The target was the DUF2922 domain-containing protein of Anaerococcus porci.

Target sequence: MENRKLKLGFKDDFNKSKTISVDYPKVDLNNQEIRTAMDKIIESKVIETKDGKISKVDKAYIERVSRDEINVNEII

Starting antibody Fv, numbered sequentially along each chain: VH: EVQLQQSGAELVKPGASVKLSCKASGYTFTFNTMYWVKQRPGQGPEWIGEILIVINDKKFNEKFKSKATLTVDKSSSTAYIQLSSLTSEDSAVYYCSSEKPGVRRRRFFSYWGQGTTLTVSS VL: DVVMTQTPKFLLVSAGDRVTITCKASQSVSNKLAWYQQKPGQSPKLLIYYATNRYTGVPDRFTGSGYGTDFTFTISAVQAEDLAVYFCQQSNSLPLTFGGGTKLEIK

Computed backbone of the complex, before any changes:
């Protein structure tokens, strides 16, 4: 099974990073919608690092995680 | 096509609470802000508040801060406003609205729901 | 709060007339000013954003101008379908505030 999340990466004025995970239900990603959402998050001044408020967009990416279960409960 | 479909008219007694809904379609709900506006007959609209959905950040007009509660359900693309301790002053049309998706400009209301009429009868 | 003072409150005009509506802000709102049209029984519609920019599908007869505190909305030649209430709204600072509205009627 593959789980995916949208990751939104930001930096503060001291170049320290902050990443927000978003459960994104739609498969179609519009990069302009994502960029404008990131700009709005910065403008809200709610999200901060330990050194200050985020101030710039860094990157956005899809993180995909899959697991292949190994059966360790069968012993011969 | 962007659509904001609001719940039907409500007739309630003073002192009660009511929860109004606004279902969004035609754009990515999570990446936008939902705005709520009150309009009494013959008066200009009043901004109640907003929710930046992606981070659940809420801002309120101080006049409505103790009156209104804003929530969202991301899975159904639905925003809610709950109005408490209702009085006749709360009788109005309530609109949800949003800005055009994918643009930087904020707080210009490109899309409006059809409005929900709330009547508080004494 | 930024108070938006809108004048006049009422206009009765003939088709083809030029209409001018003003909004004055109690403090500068830069260019962050919108104009809306609300026809009877309908939701508002965005006509002008950033003081001067027509929203998609808005006819050329609707124009906006101004910056800072003094803003003007003009309909160059009024048509019967323009019967509505018109509002300004500032988006520069919270709380967002609207003008009281101008009711436009056509003879």
């Amino acid at each position: 099974m593959e789980n995916r999340k949208l990751k939104l990466g930001f930096k503060d004025d001291f170049n320290k990073s902050k990443t927000i995970s978003v459960d994104y239900p739609k498969v179609d990603l519009n990069n302009q919608e994502i960029r404008t959402a990131m700009d709005k998050i910065i403008e809200s001044k709610v999200i901060e690092t330990k050194d200050g408020k985020i101030s710039k967009v860094d990157k956005a990416y899809i993180e995909r995680v899959s697991r292949d279960e190994i059966n360790v409960n069968e012993i011969i | 096509e962007v659509q904001l479909q609001q719940s039907g008219a409500e007739l309630v007694k003073p002192g009660a609470s009511v929860k109004l809904s606004c279902k969004a379609s035609g754009y990515t709900f999570t990446f936008n802000t939902m705005y709520w506006v009150k309009q009494r007959p013959g008066q200009g609209p009043e901004w109640i508040g907003e929710i930046l959905i992606v981070i659940n950040d809420k801002k309120f007009n101080e006049k409505f801060k103790s009156k209104a509660t804003l929530t969202v359900d991301k899975s159904s693309s639905t925003a809610y406003i709950q109005l408490s301790s209702l009085t006749s002053e709360d009788s109005a049309v309530y609109y949800c609205s949003s800005e055009k998706p994918g643009v930087r400009r904020r707080r210009f209301f490109s899309y409006w729901g059809q409005g929900t009429t709330l009547t508080v009868s004494s | 709060d930024v108070v938006m003072t809108q004048t006049p409150k009422f206009l009765l005009v003939s088709a083809g007339d030029r209409v001018t509506i003003t909004c004055k802000a109690s403090q500068s709102v830069s260019n962050k000013l919108a104009w809306y049209q609300q026809k009877p029984g309908q939701s508002p519609k965005l006509l002008i954003y950033y003081a001067t920019n027509r929203y998609t599908g808005v006819p050329d007869r609707f124009t906006g101008s101004g910056y800072g505190t003094d803003f003007t909305f003009t309909i160059s030649a009024v048509q019967a379908e323009d019967l509505a209430v018109y509002f300004c709204q500032q988006s520069n600072s919270l709380p967002l505030t609207f003008g009281g509205g101008t009711k436009l009627e056509i003879k």

All structures and binding outcomes described here were predicted by computation, and none was measured in an assay.

## Round 1: VH 28 and 57

Histidine in place of VH Thr28, with leucine in place of VH Asp57, was predicted to strengthen binding. In CDR-H1, the threonine had hydrogen-bonded to the target's Glu33. Histidine kept that bond, added one involving the backbone, and lay against target Asp28, Asn30 and Glu33. In CDR-H2, leucine retained the contact with target Val46, plausibly a better partner for a hydrocarbon than for a carboxylate.

Elsewhere, VH Asn32 and Thr33 gained hydrogen bonds to target Glu33 and Lys40 respectively, while VH Ile55 lost contact with target Ile47. Both changes were carried forward, their separate contributions unknown.

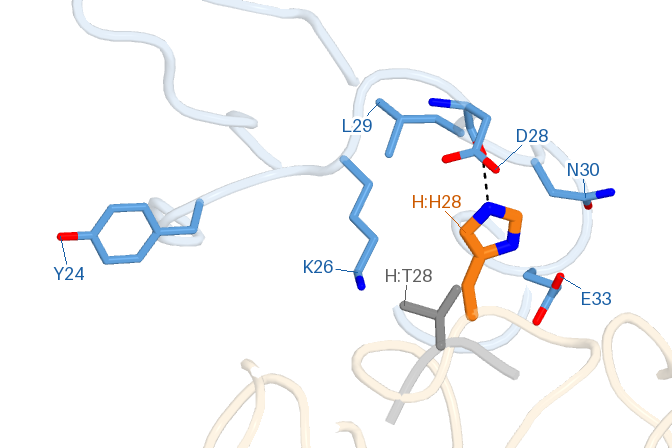
Histidine (orange) in place of VH Thr28 (gray), with target residues in blue, including Asp28, Asn30 and Glu33. Only one of the repeated predictions is pictured each time, with dashes for its possible hydrogen bonds; only those that persist from model to model count as bonds in the text.

## Round 2: VH 99, 102 and 104

Tyrosine in place of both VH Glu99 and Arg104, with leucine in place of Gly102, brought a large loss in predicted affinity. These CDR-H3 changes removed the charges behind two salt bridges, from Glu99 to target Lys40 and from Arg104 to target Asp39. They also added bulk where glycine had skimmed the target's helix at Gln32, Glu33 and Thr36. No reliable pose emerged to separate these effects.

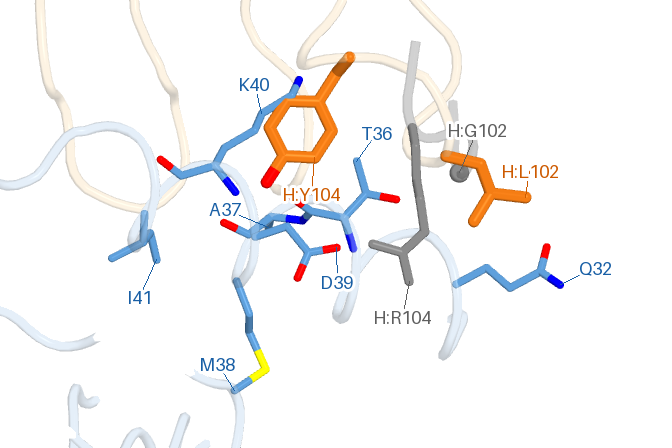
Tyrosine at VH 104 and leucine at VH 102, overlaid on the earlier pose near target Gln32, Thr36 and Asp39.

## Round 3: VH 27, 57 and 102

With tryptophan in place of VH Tyr27, glutamine in place of Leu57 and proline in place of Gly102, modelled affinity fell sharply. Tyr27 had only grazed target Glu33, and the variant could not be placed with confidence. Glutamine may have suited target Val46 less well than leucine, and proline may have restricted the CDR-H3 backbone.

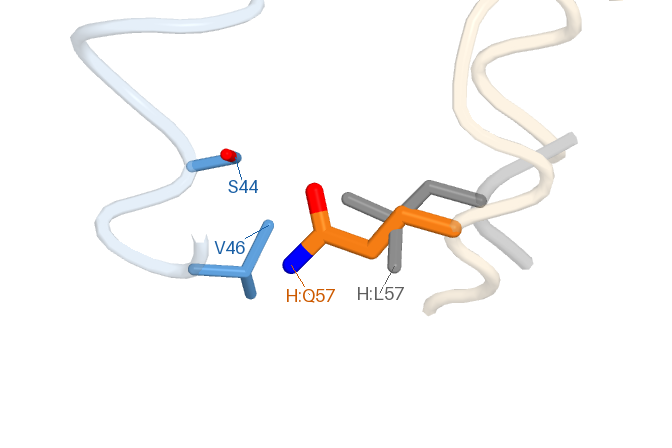
Glutamine in place of VH Leu57, with target Ser44 and Val46.

## Round 4: VH 33, 52 and 104

Asparagine in place of VH Thr33, aspartate in place of Leu52 and lysine in place of Arg104 produced much looser predicted binding than the best design so far. Thr33 had hydrogen-bonded to target Lys40, and Leu52 had rested on Lys40 and Ile41. Lysine conserved the charge at VH 104, but aspartate probably faced a penalty for shedding water beside the nonpolar Ile41. Without a dependable pose, this remained an inference.

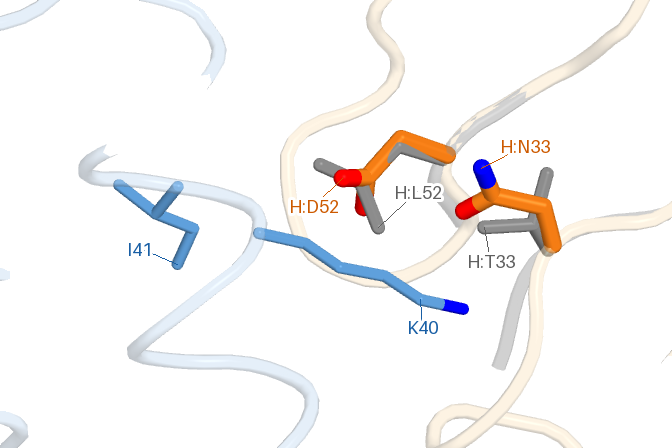
Aspartate at VH 52 and asparagine at VH 33, overlaid on the earlier pose beside target Lys40 and Ile41.

## Round 5: VH 33, 57 and 102

With arginine in place of VH Thr33, phenylalanine in place of Leu57 and asparagine in place of Gly102, predicted engagement faded markedly. The binding geometry was unresolved. Arginine put a long, positive side chain where threonine had met target Lys40, inviting repulsion, and the other changes may have crowded target Val46 and the helix.

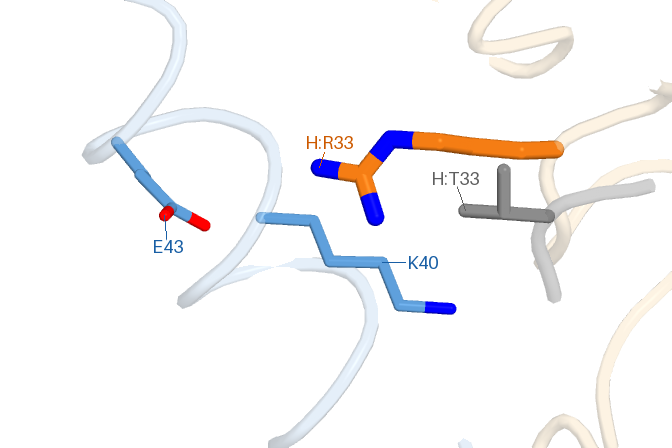
Arginine in place of VH Thr33, with target Lys40 and Glu43.

## Round 6: VH 30, 59 and 104

With isoleucine in place of VH Thr30, tyrosine in place of Lys59 and proline in place of Arg104, the modelled interaction was strengthened. Threonine had scarcely reached Val22 on a target strand, whereas isoleucine packed against it, a likely hydrophobic gain. Tyrosine brushed target Ser44, where lysine had made no lasting contact. Proline gave up the salt bridge to target Asp39 and made no stable contact, so that bridge was dispensable in this combination. All three changes were kept.

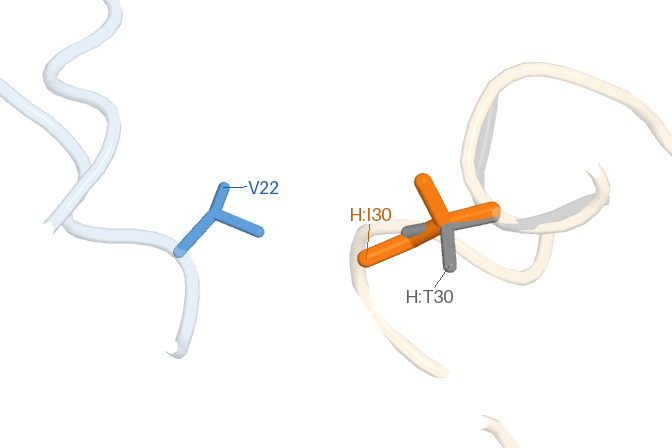
Isoleucine in place of VH Thr30, with target Val22.

## Round 7: VH 30, 99 and 102

Valine in place of VH Ile30, aspartate in place of Glu99 and phenylalanine in place of Gly102 were predicted to weaken binding greatly. No trustworthy pose was found. The first two changes preserved chemistry but shortened the reach toward target Val22 and Lys40 respectively. The third introduced a ring close to the target's helix, where it may have been hard to accommodate.

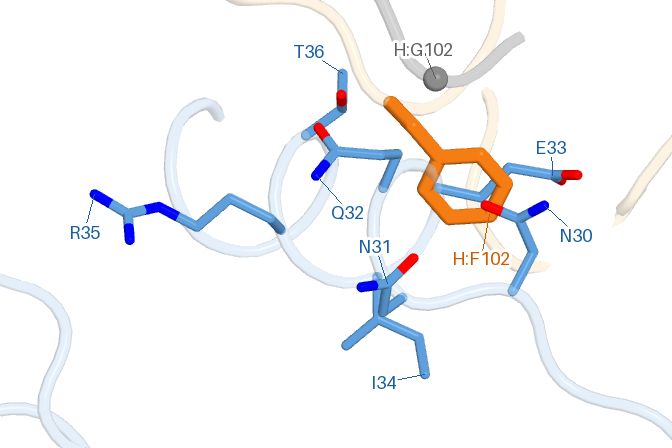
Phenylalanine in place of VH Gly102, overlaid on the earlier pose near target Gln32, Glu33 and Thr36.

## Round 8: VH 101 and 106

Threonine in place of VH Pro101 and glycine in place of Arg106 gave a steep drop in predicted affinity. Threonine preserved proline's contact with target Glu33. Arg106 had lain along target Lys40, despite their like charges, and formed a salt bridge with Glu43; glycine did neither. VH Arg105 took over the bridge without rescuing the variant, suggesting that lost packing or a more flexible CDR-H3 mattered.

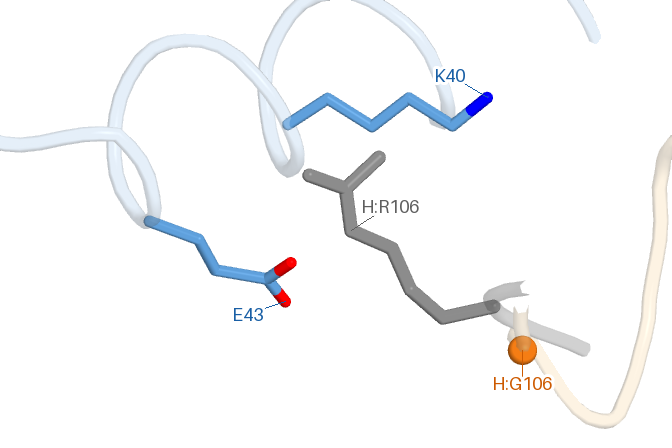
Glycine in place of VH Arg106, with target Lys40 and Glu43.

## Round 9: VH 31 and 55

Histidine in place of VH Phe31 and aspartate in place of Ile55 left computed affinity far lower. Phe31 had nestled among target Leu6, Glu33, Ile34 and Ala37, between strand and helix, while Ile55 had covered target Ile20 and Ile41. The variant's pose was uncertain, but both changes brought polar groups to largely nonpolar surfaces, a likely cost.

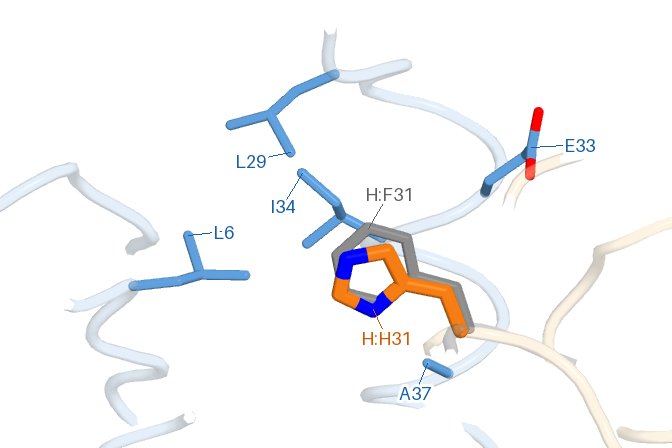
Histidine in place of VH Phe31, overlaid on the earlier pose among target Leu6, Ile34 and Ala37.

## Round 10: VH 33, 56 and 105

Valine in place of VH Thr33, aspartate in place of Asn56 and leucine in place of Arg105 produced tighter predicted binding than the best design so far. Valine, similar in shape to threonine, exchanged the hydrogen bond to target Lys40 for packing, presumably against the lysine's hydrocarbon stem. VH Arg106 also no longer held its charge close to Lys40. Positions 56 and 105 had no consistent target contact before or after, so the contacts did not explain any part they played. All three changes were carried forward.

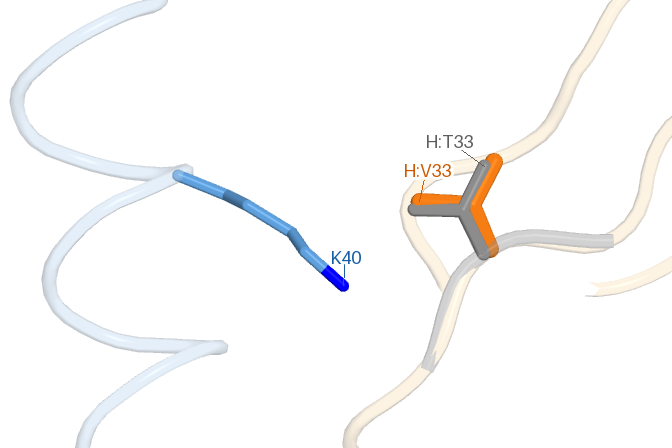
Valine in place of VH Thr33, with target Lys40.

## Round 11: VH 27, 31 and 102

With phenylalanine in place of VH Tyr27, tyrosine in place of Phe31 and threonine in place of Gly102, expected engagement declined steeply. Tyr27 and Gly102 had touched the target only lightly, whereas Phe31 now contacted target Tyr24 along with its earlier partners. An added hydroxyl might have fitted poorly in that mostly nonpolar site, although no convincing pose was available to show it.

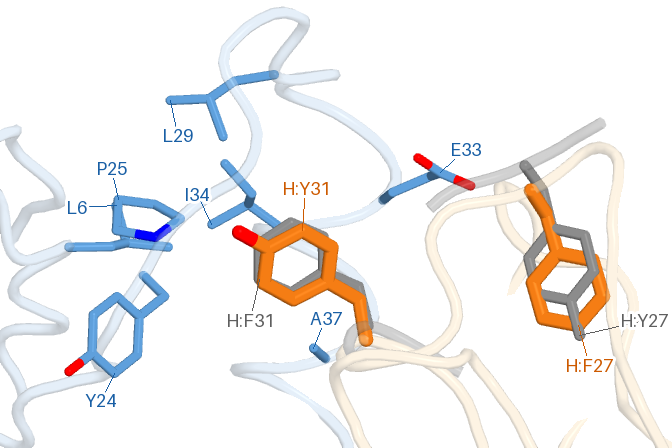
Tyrosine at VH 31 and phenylalanine at VH 27, with target Leu6, Tyr24, Glu33, Ile34 and Ala37.

## Round 12: VH 30 and 31

With tryptophan in place of VH Ile30 and histidine in place of Phe31, the modelled interaction was severely weakened. Ile30 had fitted against target Val22 and Tyr24, where tryptophan may have been too bulky. Histidine again made the ring facing target Leu6 and Ile34 more polar, and again the pose was unresolved.

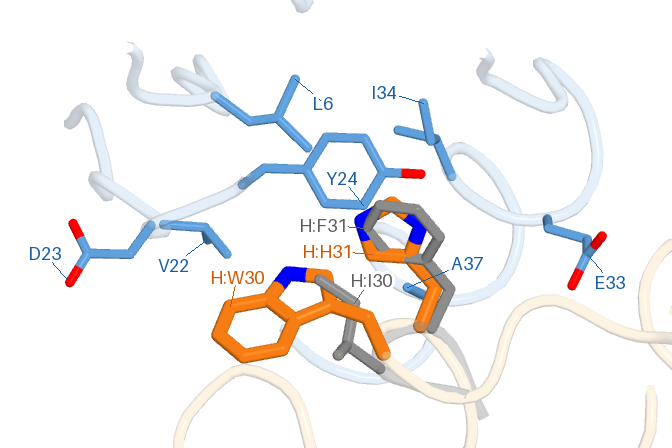
Histidine at VH 31 and tryptophan at VH 30, overlaid on the earlier pose near target Leu6, Val22, Tyr24 and Ile34.

## Round 13: VH 27, 54 and 106

Alanine in place of VH Tyr27, with phenylalanine in place of both Val54 and Arg106, was predicted to weaken binding substantially. Val54 had sat against target Val22 and Ile41, possibly with too little room for a ring. The other changes removed Arg106's salt bridge to target Glu43 and an aromatic side chain that may have supported CDR-H1. No firm pose distinguished these possibilities.

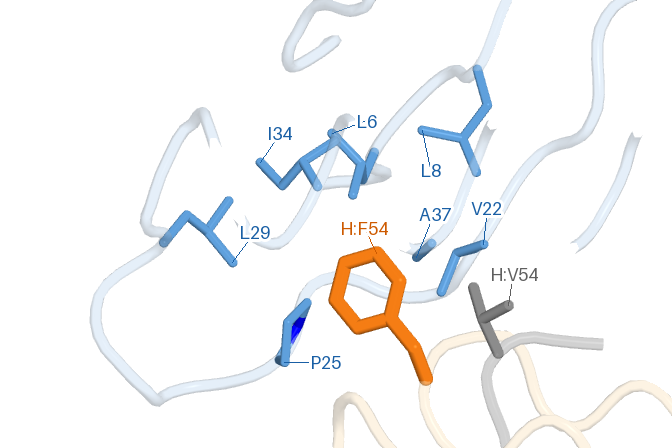
Phenylalanine in place of VH Val54, with target Leu6, Leu8 and Val22.

## Round 14: VH 31 and 103

Asparagine in place of VH Phe31 and isoleucine in place of Val103 led to a large predicted loss of affinity. Val103 had merely brushed target Thr36, and its replacement was conservative. The variant lacked a reliable pose, but the likelier cause was a small amide replacing the ring that had packed against target Leu6, Ile34 and Ala37.

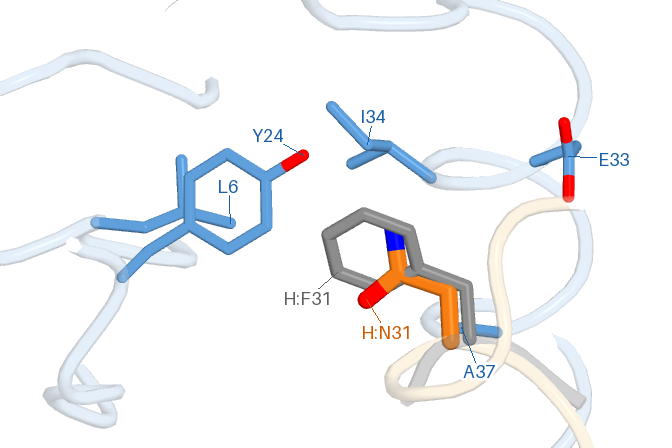
Asparagine in place of VH Phe31, overlaid on the earlier pose among target Leu6, Tyr24, Ile34 and Ala37.

## Round 15: VH 28, 102 and 103

Lysine in place of VH His28, asparagine in place of Gly102 and glutamine in place of Val103 lowered computed affinity greatly. His28 had hydrogen-bonded to target Tyr24 and Glu33 and rested against Asp28. Lysine's charge suited those acidic neighbors in principle, but its flexible chain may not have reproduced the ring's geometry. With no confident placement, the two CDR-H3 amides could equally have been responsible.

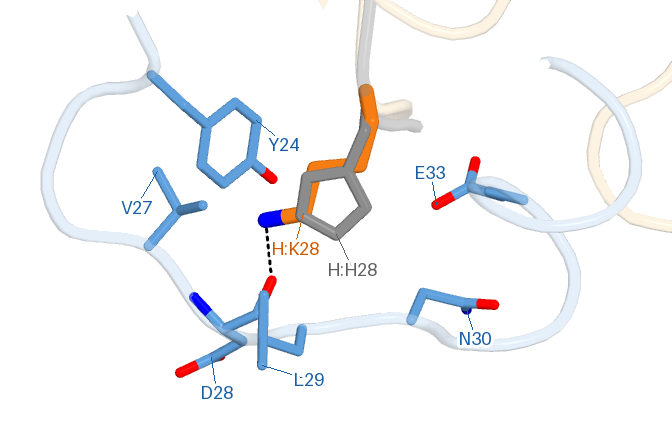
Lysine in place of VH His28, with target Tyr24, Asp28 and Glu33.

## Round 16: VH 33, 57 and 102

Leucine in place of VH Val33, isoleucine in place of Leu57 and arginine in place of Gly102 produced far looser predicted binding than the best design so far. Leucine still touched target Lys40, and isoleucine target Val46. Arginine lay against target Asn30, Gln32 and Glu33, forming a salt bridge with the last, and VH Asn32, Tyr59 and Pro104 also gained contacts. These gains did not explain the loss, which may have reflected loop strain or poorer side-chain fit.

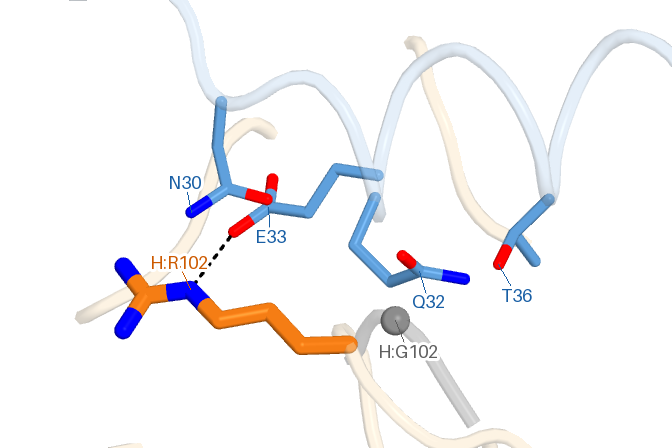
Arginine in place of VH Gly102, with target Asn30, Gln32, Glu33 and Thr36.

## What the predictions favored

The best design overall came from round 10 and combined the changes of rounds 1, 6 and 10, leaving VL unaltered. Its predicted binding was far better than that of the starting design, with moderate confidence in the interface.

Final design: VH: EVQLQQSGAELVKPGASVKLSCKASGYHFIFNVMYWVKQRPGQGPEWIGEILIVIDLKYFNEKFKSKATLTVDKSSSTAYIQLSSLTSEDSAVYYCSSEKPGVPLRRFFSYWGQGTTLTVSS VL: DVVMTQTPKFLLVSAGDRVTITCKASQSVSNKLAWYQQKPGQSPKLLIYYATNRYTGVPDRFTGSGYGTDFTFTISAVQAEDLAVYFCQQSNSLPLTFGGGTKLEIK

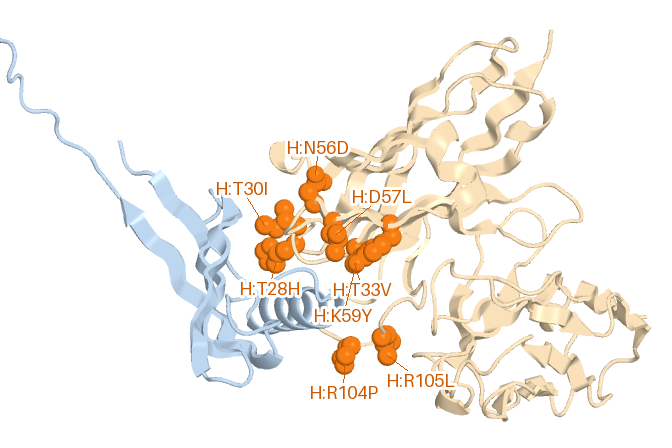
The final complex, with the target pale blue, the binder pale orange and side chains that differ from the start as orange spheres.

The predictions favored a hydrophobic center with polar contacts around it. VH Phe31 lay between the target's strand and helix, against Leu6, Ile34 and Ala37. Aliphatic side chains covered the adjoining surface: VH Ile30 on target Val22 and Tyr24, Val33 on Lys40, Leu52 on Lys40 and Ile41, Val54 on Val22 and Ile41, Ile55 on Ile20 and Ile41, and Leu57 on Val46. Around them, VH His28 hydrogen-bonded to target Tyr24 and Glu33, Pro101 packed against Glu33, and Glu99 and Arg106 formed salt bridges with Lys40 and Glu43 respectively.

The modelled results argued against polar replacements at VH 31, 52 and 55, large rings at 30, 54 and 57, and anything bigger than valine at 33. Every variant that replaced VH Tyr27 or Gly102 also fared badly, slight as their contacts were. Because changes always came in groups, these preferences remained inferences. On the whole, the predictions favored close-fitting nonpolar side chains over added bulk, and an extra salt bridge was no guarantee of improvement.